Side-chain replacements in a nanobody against a cyanobacterial DUF1496 protein

A surface that mixes nonpolar and charged groups poses a chemical problem: a binder must exclude water from the former without leaving the latter buried and unpaired. The site considered here, on a DUF1496 domain-containing protein from Cyanophyceae, was of this kind, with aromatic and aliphatic side chains on strands bordered by acidic loops. Every structure and binding outcome described below was predicted by computation, not measured.

The target sequence was: MAHTRSLPELFLLIPLSLMLTSDAVRAKGFNHAQTFESSATTRLAQASSRDRGFVLPSKNIYCLVEAPEPEITYLRCEIVSGLNPMPPRPTQDPCELDWGGGLVLPQRGKAQPLCAGDTIRASYPTLNYGNTWKREGFTCQASTSGLTCTNTSGNKMFLSRKRWSVY

The starting nanobody was: QVQLVESGGGLVQAGGSLRLSCAASGFISDRSIGWWYRQAPGKEREWVAAIILPLRITWYADSVKGRFTISRDNAKNTVYLQMNSLKPEDTAVYYCNVRDPDYSDDGDGYWGQGTQVTVSA

The two are predicted to dock like this:
């Protein structure tokens, strides 16, 4: 039966390892860390594991896979120069945080502009132009013209200093 | 303490629409995730939609994608589920849940009592 219910799923697994010790939030190998998130600052620190993110060579675009819940995984990309053009802030249920600093691509479905009061900028491995990065069902390719990322449902996002697109 | 109260359920013909509301009394953190779950008789509870409140990002189960929309009204401290193009298999008790994932390992957040949705052929 489905483990999509918040209660069981939350207990079952994620950050599994928190049956571990509360002090033992740490990376558990190069490409995968079983960590437990317990606060916003801790979540950002855990989610900023080098294996789950990258930065493009110009340091204008940063991306990180975040997974606050087992059923919720998304690729968050921030662009230092800001989205160009800046998307209009929604009139219904407007963003009460910083708007237009990046895009968020869920594992399935269309990307949308970022609404956030924090940042993912940190030390990550560089994704050099011409290379492909894959994690958690996301595939990103860096080029001198920008970054293209695709999710498991075939939706894409494109980020560059000059323009962005979601499709 | 936060109490969640669902409303808006009822009987509707297939193809119809309903809007569920989940009104919260009390403080909900700006890091919380709002969820809608449903449970049909004899079946396990399943999630149908989620919204990450600070990021305004939404998720949908495949069975409802394109038909249901989750949203939030911060001023009213309320999470909504707009259900369109309803089908008999959407018949269930719908539950609202709100939780902060940073406190999630030992807590399941807050749950409402549920609201019945019945979709007739």
């Amino acid at each position: 039966m489905a483990h999509t219910r918040s209660l069981p799923e939350l207990f079952l697994l994620i950050p599994l390892s928190l049956m571990l010790t509360s002090d033992a939030v740490r990376a558990k190998g190069f490409n995968h860390a079983q960590t437990f998130e317990s606060s916003a600052t801790t979540r950002l620190a855990q989610a900023s594991s080098r294996d789950r993110g990258f930065v493009l060579p110009s340091k204008n675009i940063y991306c990180l896979v975040e997974a606050p819940e087992p059923e919720i995984t998304y690729l968050r990309c921030e662009i230092v120069s800001g989205l160009n053009p800046m998307p209009p802030r929604p009139t219904q249920d407007p963003c009460e945080l910083d708007w237009g600093g990046g895009l968020v691509l869920p594992q399935r479905g269309k990307a949308q502009p970022l609404c956030a009061g924090d940042t993912i900028r940190a030390s990550y491995p560089t994704l050099n132009y011409g290379n492909t990065w894959k994690r958690e069902g996301f595939t990103c390719q860096a080029s001198t013209s920008g970054l293209t990322c695709t999710n498991t449902s075939g939706n894409k996002m494109f980020l560059s200093r000059k323009r962005w697109s979601v499709y | 303490q936060v109490q969640l109260v669902e409303s808006g359920g009822g009987l509707v013909q297939a193809g119809g629409s309903l809007r569920l509301s989940c009104a919260a009394s009390g403080f909900i953190s700006d890091r919380s995730i709002g969820w809608w779950y449903r449970q049909a008789p004899g079946k396990e509870r399943e999630w149908v939609a989620a919204i990450i409140l600070p990021l305004r990002i939404t998720w949908y189960a495949d069975s409802v994608k394109g038909r249901f929309t989750i949203s939030r009204d911060n001023a009213k401290n309320t999470v909504y589920l707009q259900m369109n193009s309803l089908k008999p298999e959407d018949t269930a008790v719908y539950y609202c849940n709100v939780r902060d994932p940073d406190y999630s390992d030992d807590g399941d957040g807050y749950w409402g009592q549920g609201t019945q949705v019945t979709v007739s052929a």

Residues were numbered sequentially along each chain, not by an antibody scheme. In the starting model, the binder's CDR1 and CDR2 covered target Pro68, Ile72, Tyr74, Val104 and Pro106, while binder Arg56 and Arg99 formed salt bridges with target Asp93 and Glu69, respectively. A script chose the replacements, and each variant was made from and compared with the baseline, the best design up to that point.

The first variant changed Arg31 to Asn and Trp35 to Ser in CDR1. Arg31 had no consistent partner, whereas Trp35 lay against target Glu69 and Ile72. The variant ranked worse and could not be placed reliably on the target. Loss of the broad indole surface was a plausible cause, although the two replacements were not separated.

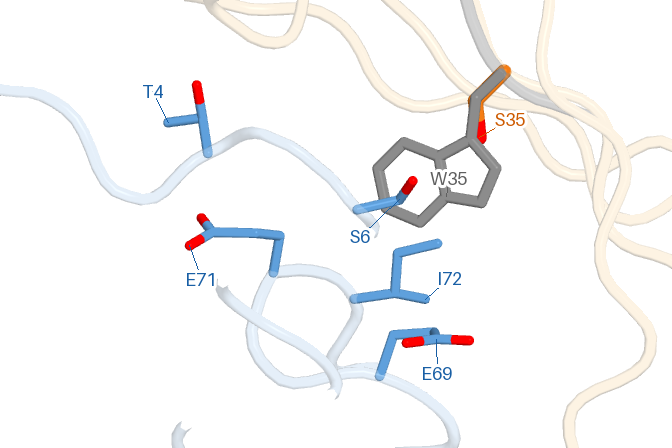
Trp35 to Ser, overlaid on the earlier pose near target Glu69, Glu71 and Ile72, with the old side chain gray, the new one orange and target residues blue. Only one of the repeated predictions is pictured each time, with dashes for its possible hydrogen bonds; some don't hold up in repeat predictions, and the text doesn't count them.

Arg31 to Thr was then combined with Pro54 to Gly in CDR2, where the proline only grazed target Leu97 and Cys115. The ranking was essentially unchanged, and the baseline was kept. Thr31 found no partner and Gly54 remained marginal, although a shifted pose gave binder Arg56 a backbone hydrogen bond to target Gln112. Neither original side chain appeared essential at this stage.

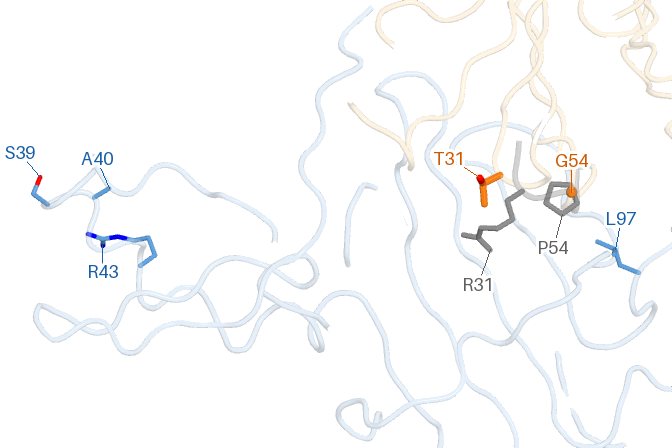
Arg31 to Thr and Pro54 to Gly, with target Ser39, Ala40, Arg43 and Leu97.

In CDR3, Arg99 to Leu was paired with Asp105 to Leu. Arg99 had formed the salt bridge with target Glu69, while Asp105 had no lasting contact. The pair was predicted to destabilize the complex severely, and no dependable pose emerged. Leucine cannot compensate a carboxylate, which made the lost charge pair the likelier explanation.

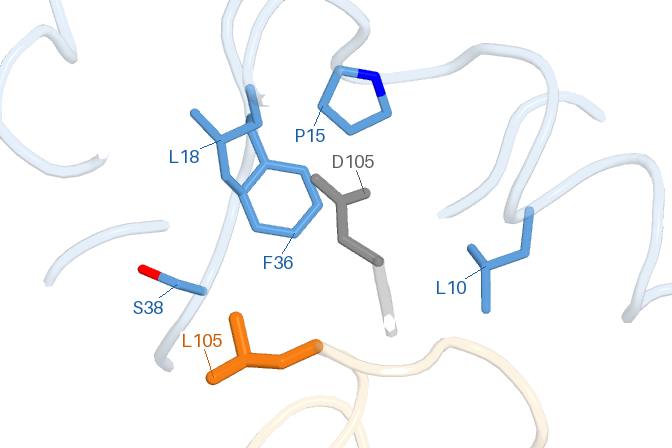
Asp105 to Leu, overlaid on the earlier pose near target Leu10, Pro15, Leu18 and Phe36.

Another variant carried Arg31 to Glu and Ile52 to Thr. Of the original residues, only Ile52 in CDR2 engaged the target steadily, at Ile72 and Tyr74. These replacements were expected to reduce affinity, and they left the binding geometry uncertain. A smaller, polar threonine may have covered the nonpolar patch poorly, and an added carboxylate may also have been unwelcome near an acidic site.

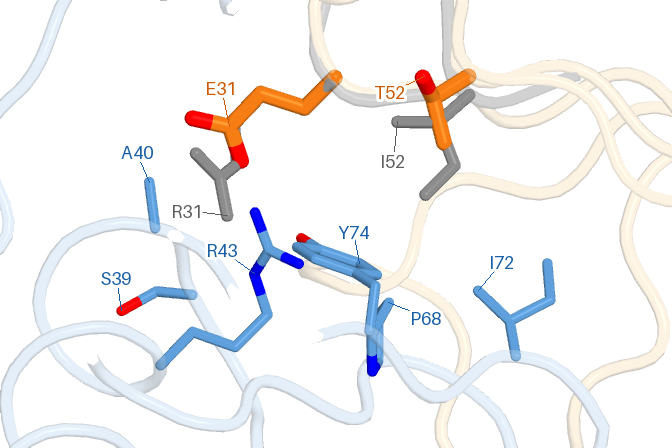
Arg31 to Glu and Ile52 to Thr, overlaid on the earlier pose near target Arg43, Pro68, Ile72 and Tyr74.

Trp59 to Phe in CDR2 came with Gly107 to Arg in CDR3. Trp59 had rested on target Ile72, Tyr74 and Pro106, and Gly107 had no regular partner. This variant ranked far better and became the baseline. Phe59 kept those contacts and added target Thr73, and the pose adjusted so that binder Ile57 reached target Tyr74. The smaller ring probably fitted the patch more closely. Arg107 made no persistent contact, but a contribution from its charge could not be excluded.

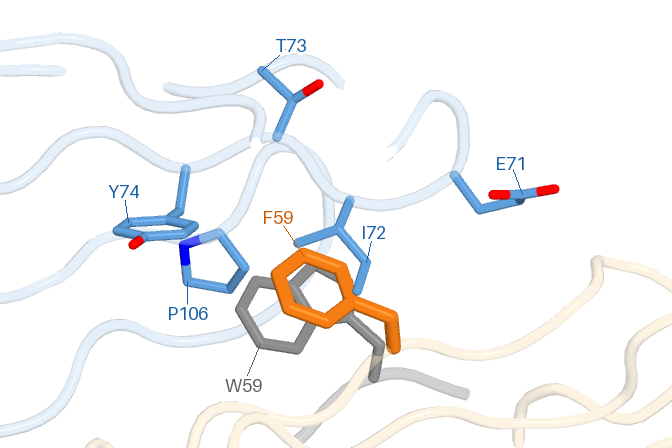
Trp59 to Phe, with target Ile72, Thr73, Tyr74 and Pro106.

The reversal, Phe59 to Trp, was tested alongside Pro101 to Tyr in CDR3. Phe59 occupied the patch just described, and Pro101 lay against target Pro68 and Glu69. A large loss of affinity was predicted, with no trustworthy pose. This agreed with a preference for phenylalanine at position 59, but removing a proline that may have shaped CDR3 could also have been responsible.

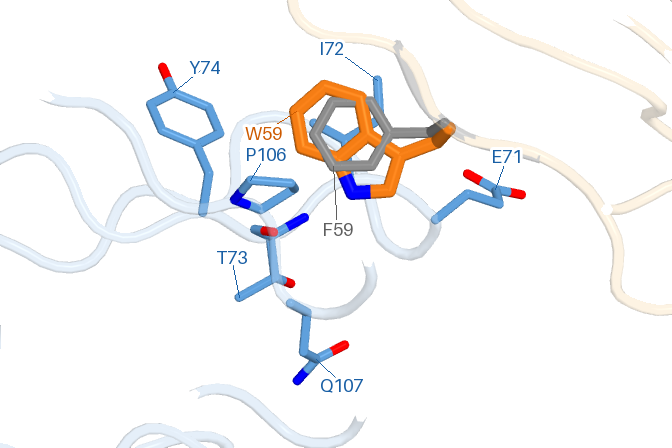
Phe59 to Trp, overlaid on the earlier pose near target Ile72, Tyr74 and Pro106.

Pro54 to Ile and Phe59 to Leu altered, respectively, the light contact with target Leu97 and Cys115 and the packing against target Ile72, Thr73, Tyr74 and Pro106. The result ranked far worse, and its orientation on the target was unresolved. Leucine is nonpolar but lacks a flat ring, so hydrophobicity alone may have been insufficient at position 59. The branched isoleucine could also have disturbed CDR2.

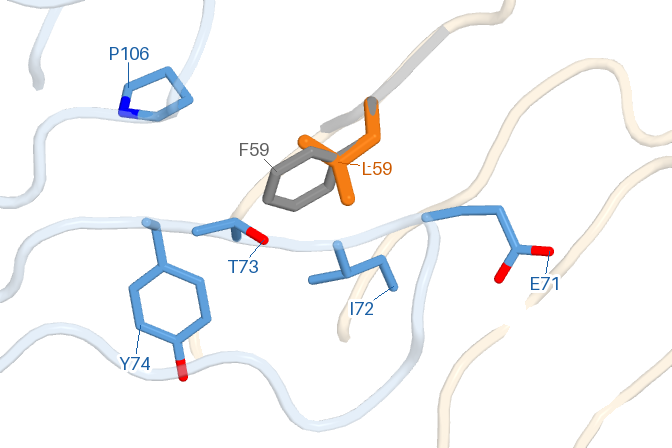
Phe59 to Leu, overlaid on the earlier pose near target Ile72, Tyr74 and Pro106.

Pro54 to Ser, at the same peripheral position, was next joined by Ile57 to Leu, whose original side chain touched target Tyr74 and Val104. Together they were predicted to stabilize the complex, and both were carried forward. In the adjusted pose, Leu57 retained those partners and also reached target Pro106 and Gln112, while Ser54 stayed at the margin. Moving the side-chain branch farther from the backbone probably improved coverage of the strand surface, although a change in loop flexibility remained possible.

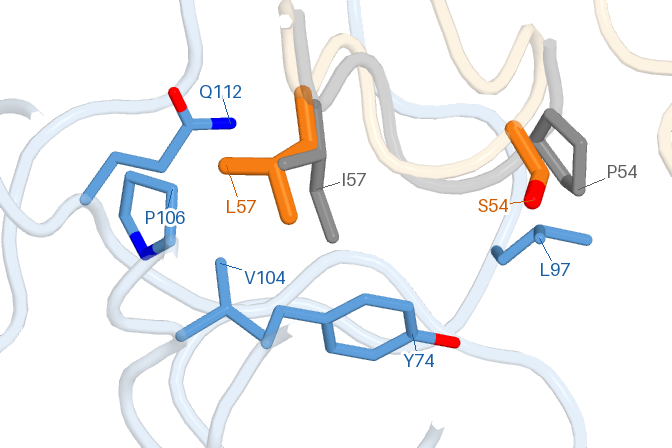
Ile57 to Leu and Pro54 to Ser, with target Tyr74, Leu97, Val104, Pro106 and Gln112.

Ile52 to Leu and Phe59 to Met involved residues that shared target Ile72 and Tyr74, with Phe59 also meeting target Pro106. The variant ranked worse. Leu52 kept its partners, but Met59 lost Pro106. As the pose moved, binder Arg56 exchanged its hydrogen bond to the backbone of target Pro94 for packing against target Pro90 and Cys95. A flexible methionine may have filled the space less well than a rigid ring.

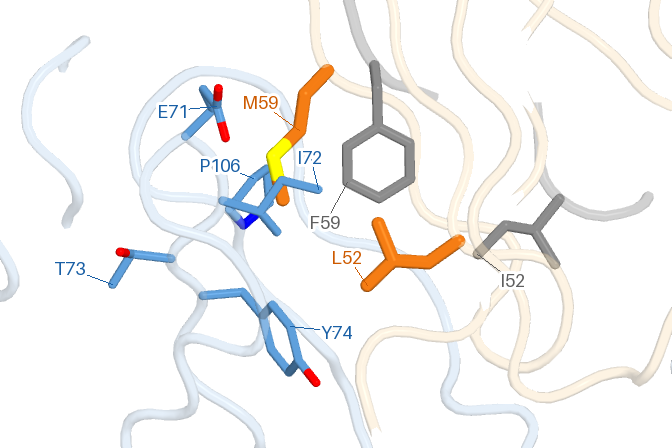
Phe59 to Met and Ile52 to Leu, with target Ile72, Tyr74 and Pro106.

Ser54 to Asp was combined with Asp106 to Gly in CDR3. The serine had brushed target Leu97 and Cys115, and the aspartate had no stable contact. The pair was expected to enhance affinity and entered the baseline. Neither new residue gained a partner, and binder Arg56 lost its hydrogen bond to target Pro94 in the shifted pose, so the contacts did not explain the improvement.

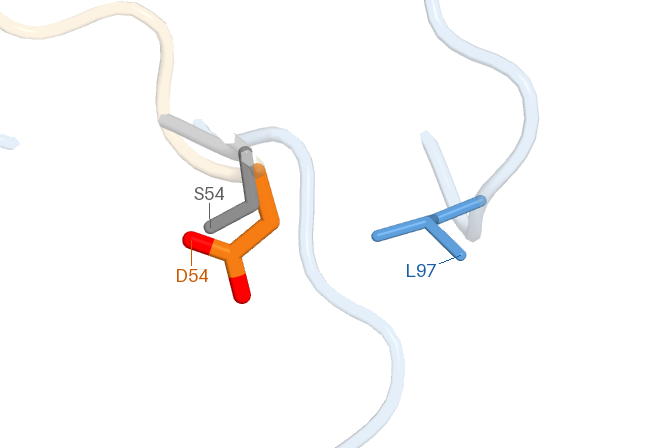
Ser54 to Asp, with target Leu97.

Leu55 to Tyr was then made together with Phe59 to Leu. Leu55 had lain against target Tyr74 and made a backbone hydrogen bond to target Gln112, while Phe59 spanned target Ile72, Tyr74 and Pro106. Strong destabilization of the complex was predicted. Tyr55 met target Tyr74, Arg76 and Ala116 and hydrogen-bonded to that arginine, but Leu59 no longer reached Tyr74. In the altered pose, target Gln112 lost its contacts with binder positions 55 and 57 and bonded to binder Thr58 instead. The new interactions apparently failed to make up for the original CDR2 packing.

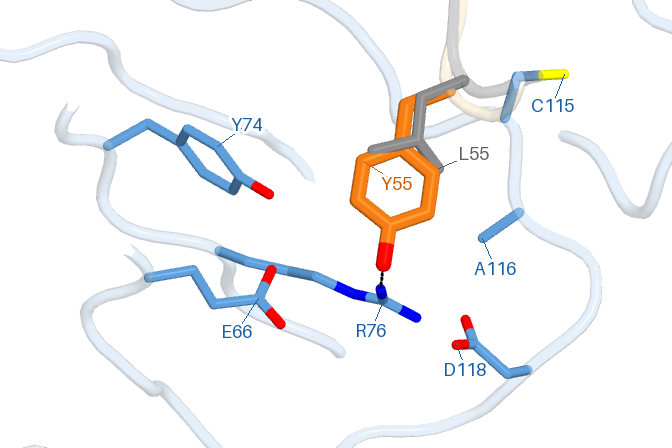
Leu55 to Tyr, with the old binder overlaid on the new pose near target Tyr74, Arg76 and Ala116.

A further variant combined Leu55 to Phe with Arg56 to Val. Both original residues made backbone hydrogen bonds to target Gln112, and Arg56 also touched target Cys95 and bonded to the backbone of target Asp93. It ranked worse. Phe55 contacted target Tyr74, Arg76 and Ala116 but lost the Gln112 bond, whereas Val56 kept its own and merely leaned on Asp93. Binder Asp54 settled against target Leu97, but binder Leu57 and Phe59 both left target Pro106. A ring at position 55 may have drawn CDR2 out of place, though loss of the arginine could also have mattered.

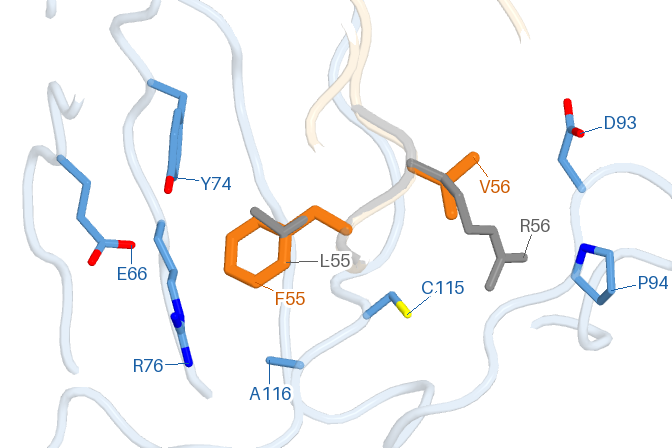
Leu55 to Phe and Arg56 to Val, with the old binder overlaid on the new pose near target Tyr74, Arg76, Asp93 and Ala116.

Ile33 to Val in CDR1 accompanied Pro101 to Asp. Ile33 had covered target Pro68 and Ile72, and Pro101 had covered target Pro68 and Glu69. The replacements were expected to reduce affinity. Val33 retained only Ile72, Asp101 had no consistent partner, and binder Ile52 slipped away from target Ile72. Uncovering Pro68 was a likely cost, perhaps compounded by placing a negative charge near Glu69.

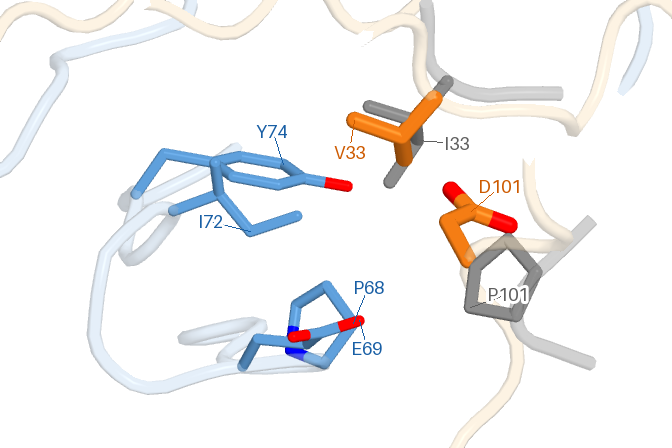
Ile33 to Val and Pro101 to Asp, with target Pro68, Glu69, Ile72 and Tyr74.

Leu55 to Asp and Pro101 to Ser changed the leucine that engaged target Tyr74 and Gln112 and the proline beside target Pro68 and Glu69. This design ranked far worse. Both new residues made only glancing contacts, and the displaced binder lost the packing of its Ile33 on target Pro68 and its Leu57 on target Pro106. Small polar groups were probably poor substitutes for nonpolar surface in these regions.

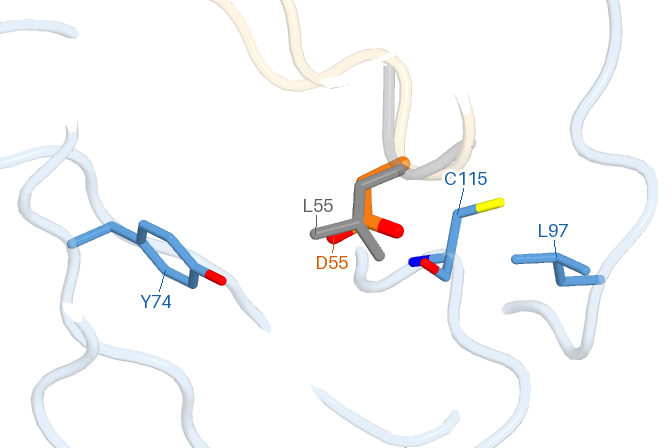
Leu55 to Asp, with the old binder overlaid on the new pose near target Tyr74, Leu97 and Cys115.

Phe59 to Trp and Pro101 to Tyr were tried again on the updated baseline, where Phe59 touched target Ile72, Tyr74 and Pro106, and Pro101 touched target Pro68 and Glu69. The pair was again predicted to destabilize the complex greatly. This time a shifted pose was obtained, in which Trp59 hydrogen-bonded to the backbone of target Glu71 but lost Pro106, and Tyr101 kept only Pro68. The larger rings seemed to fit less well, although their individual effects remained unknown.

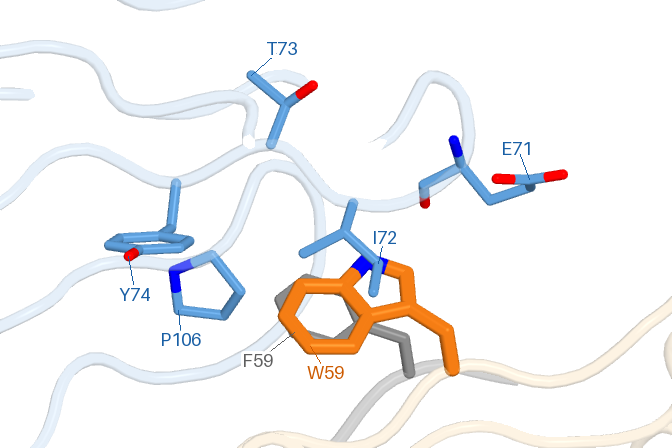
Phe59 to Trp, with target Glu71, Ile72, Tyr74 and Pro106.

The best design overall carried Pro54 to Asp, Ile57 to Leu, Trp59 to Phe, Asp106 to Gly and Gly107 to Arg. It ranked far better than the starting nanobody, and its interface was predicted with confidence.

Its sequence was: QVQLVESGGGLVQAGGSLRLSCAASGFISDRSIGWWYRQAPGKEREWVAAIILDLRLTFYADSVKGRFTISRDNAKNTVYLQMNSLKPEDTAVYYCNVRDPDYSDGRDGYWGQGTQVTVSA

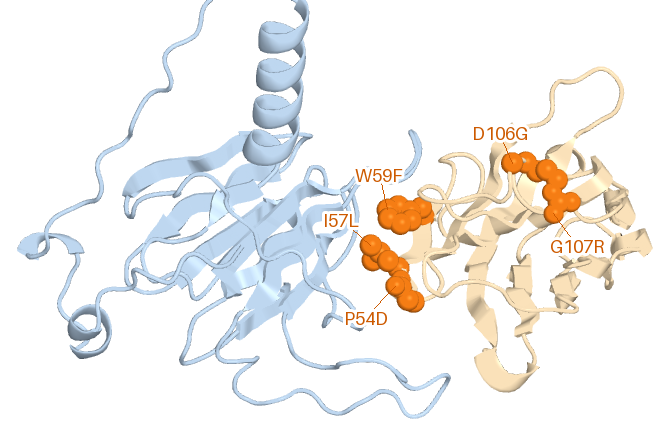
The whole final complex, with the target pale blue, the binder pale orange and side chains that differ from the start as orange spheres.

Because replacements were always paired, preferences at single positions remained inferences. The predictions favored a closely fitted nonpolar CDR2 over target Ile72, Tyr74, Val104 and Pro106, built from binder Ile52, Leu55, Leu57 and Phe59. Beside it, they favored retaining binder Ile33, Trp35 and Pro101 against the target loop from Pro68 to Ile72, and a positive side chain at binder position 99 opposite target Glu69. Polar contacts surrounded this core in the final model, including backbone hydrogen bonds from binder Leu55 and Arg56 to target Gln112 and salt bridges from binder Arg31 and Asp62 to target Asp118 and Arg108, respectively. Binder position 54 accommodated small polar residues.

The predictions disfavored variants that put smaller or polar side chains into the binder's nonpolar core, removed Arg99 or Pro101, placed an aromatic ring at position 55, or exchanged Phe59 for tryptophan, leucine or methionine. At this site, matching the shape of the nonpolar patch appeared to matter more than adding bulk or hydrogen bonds.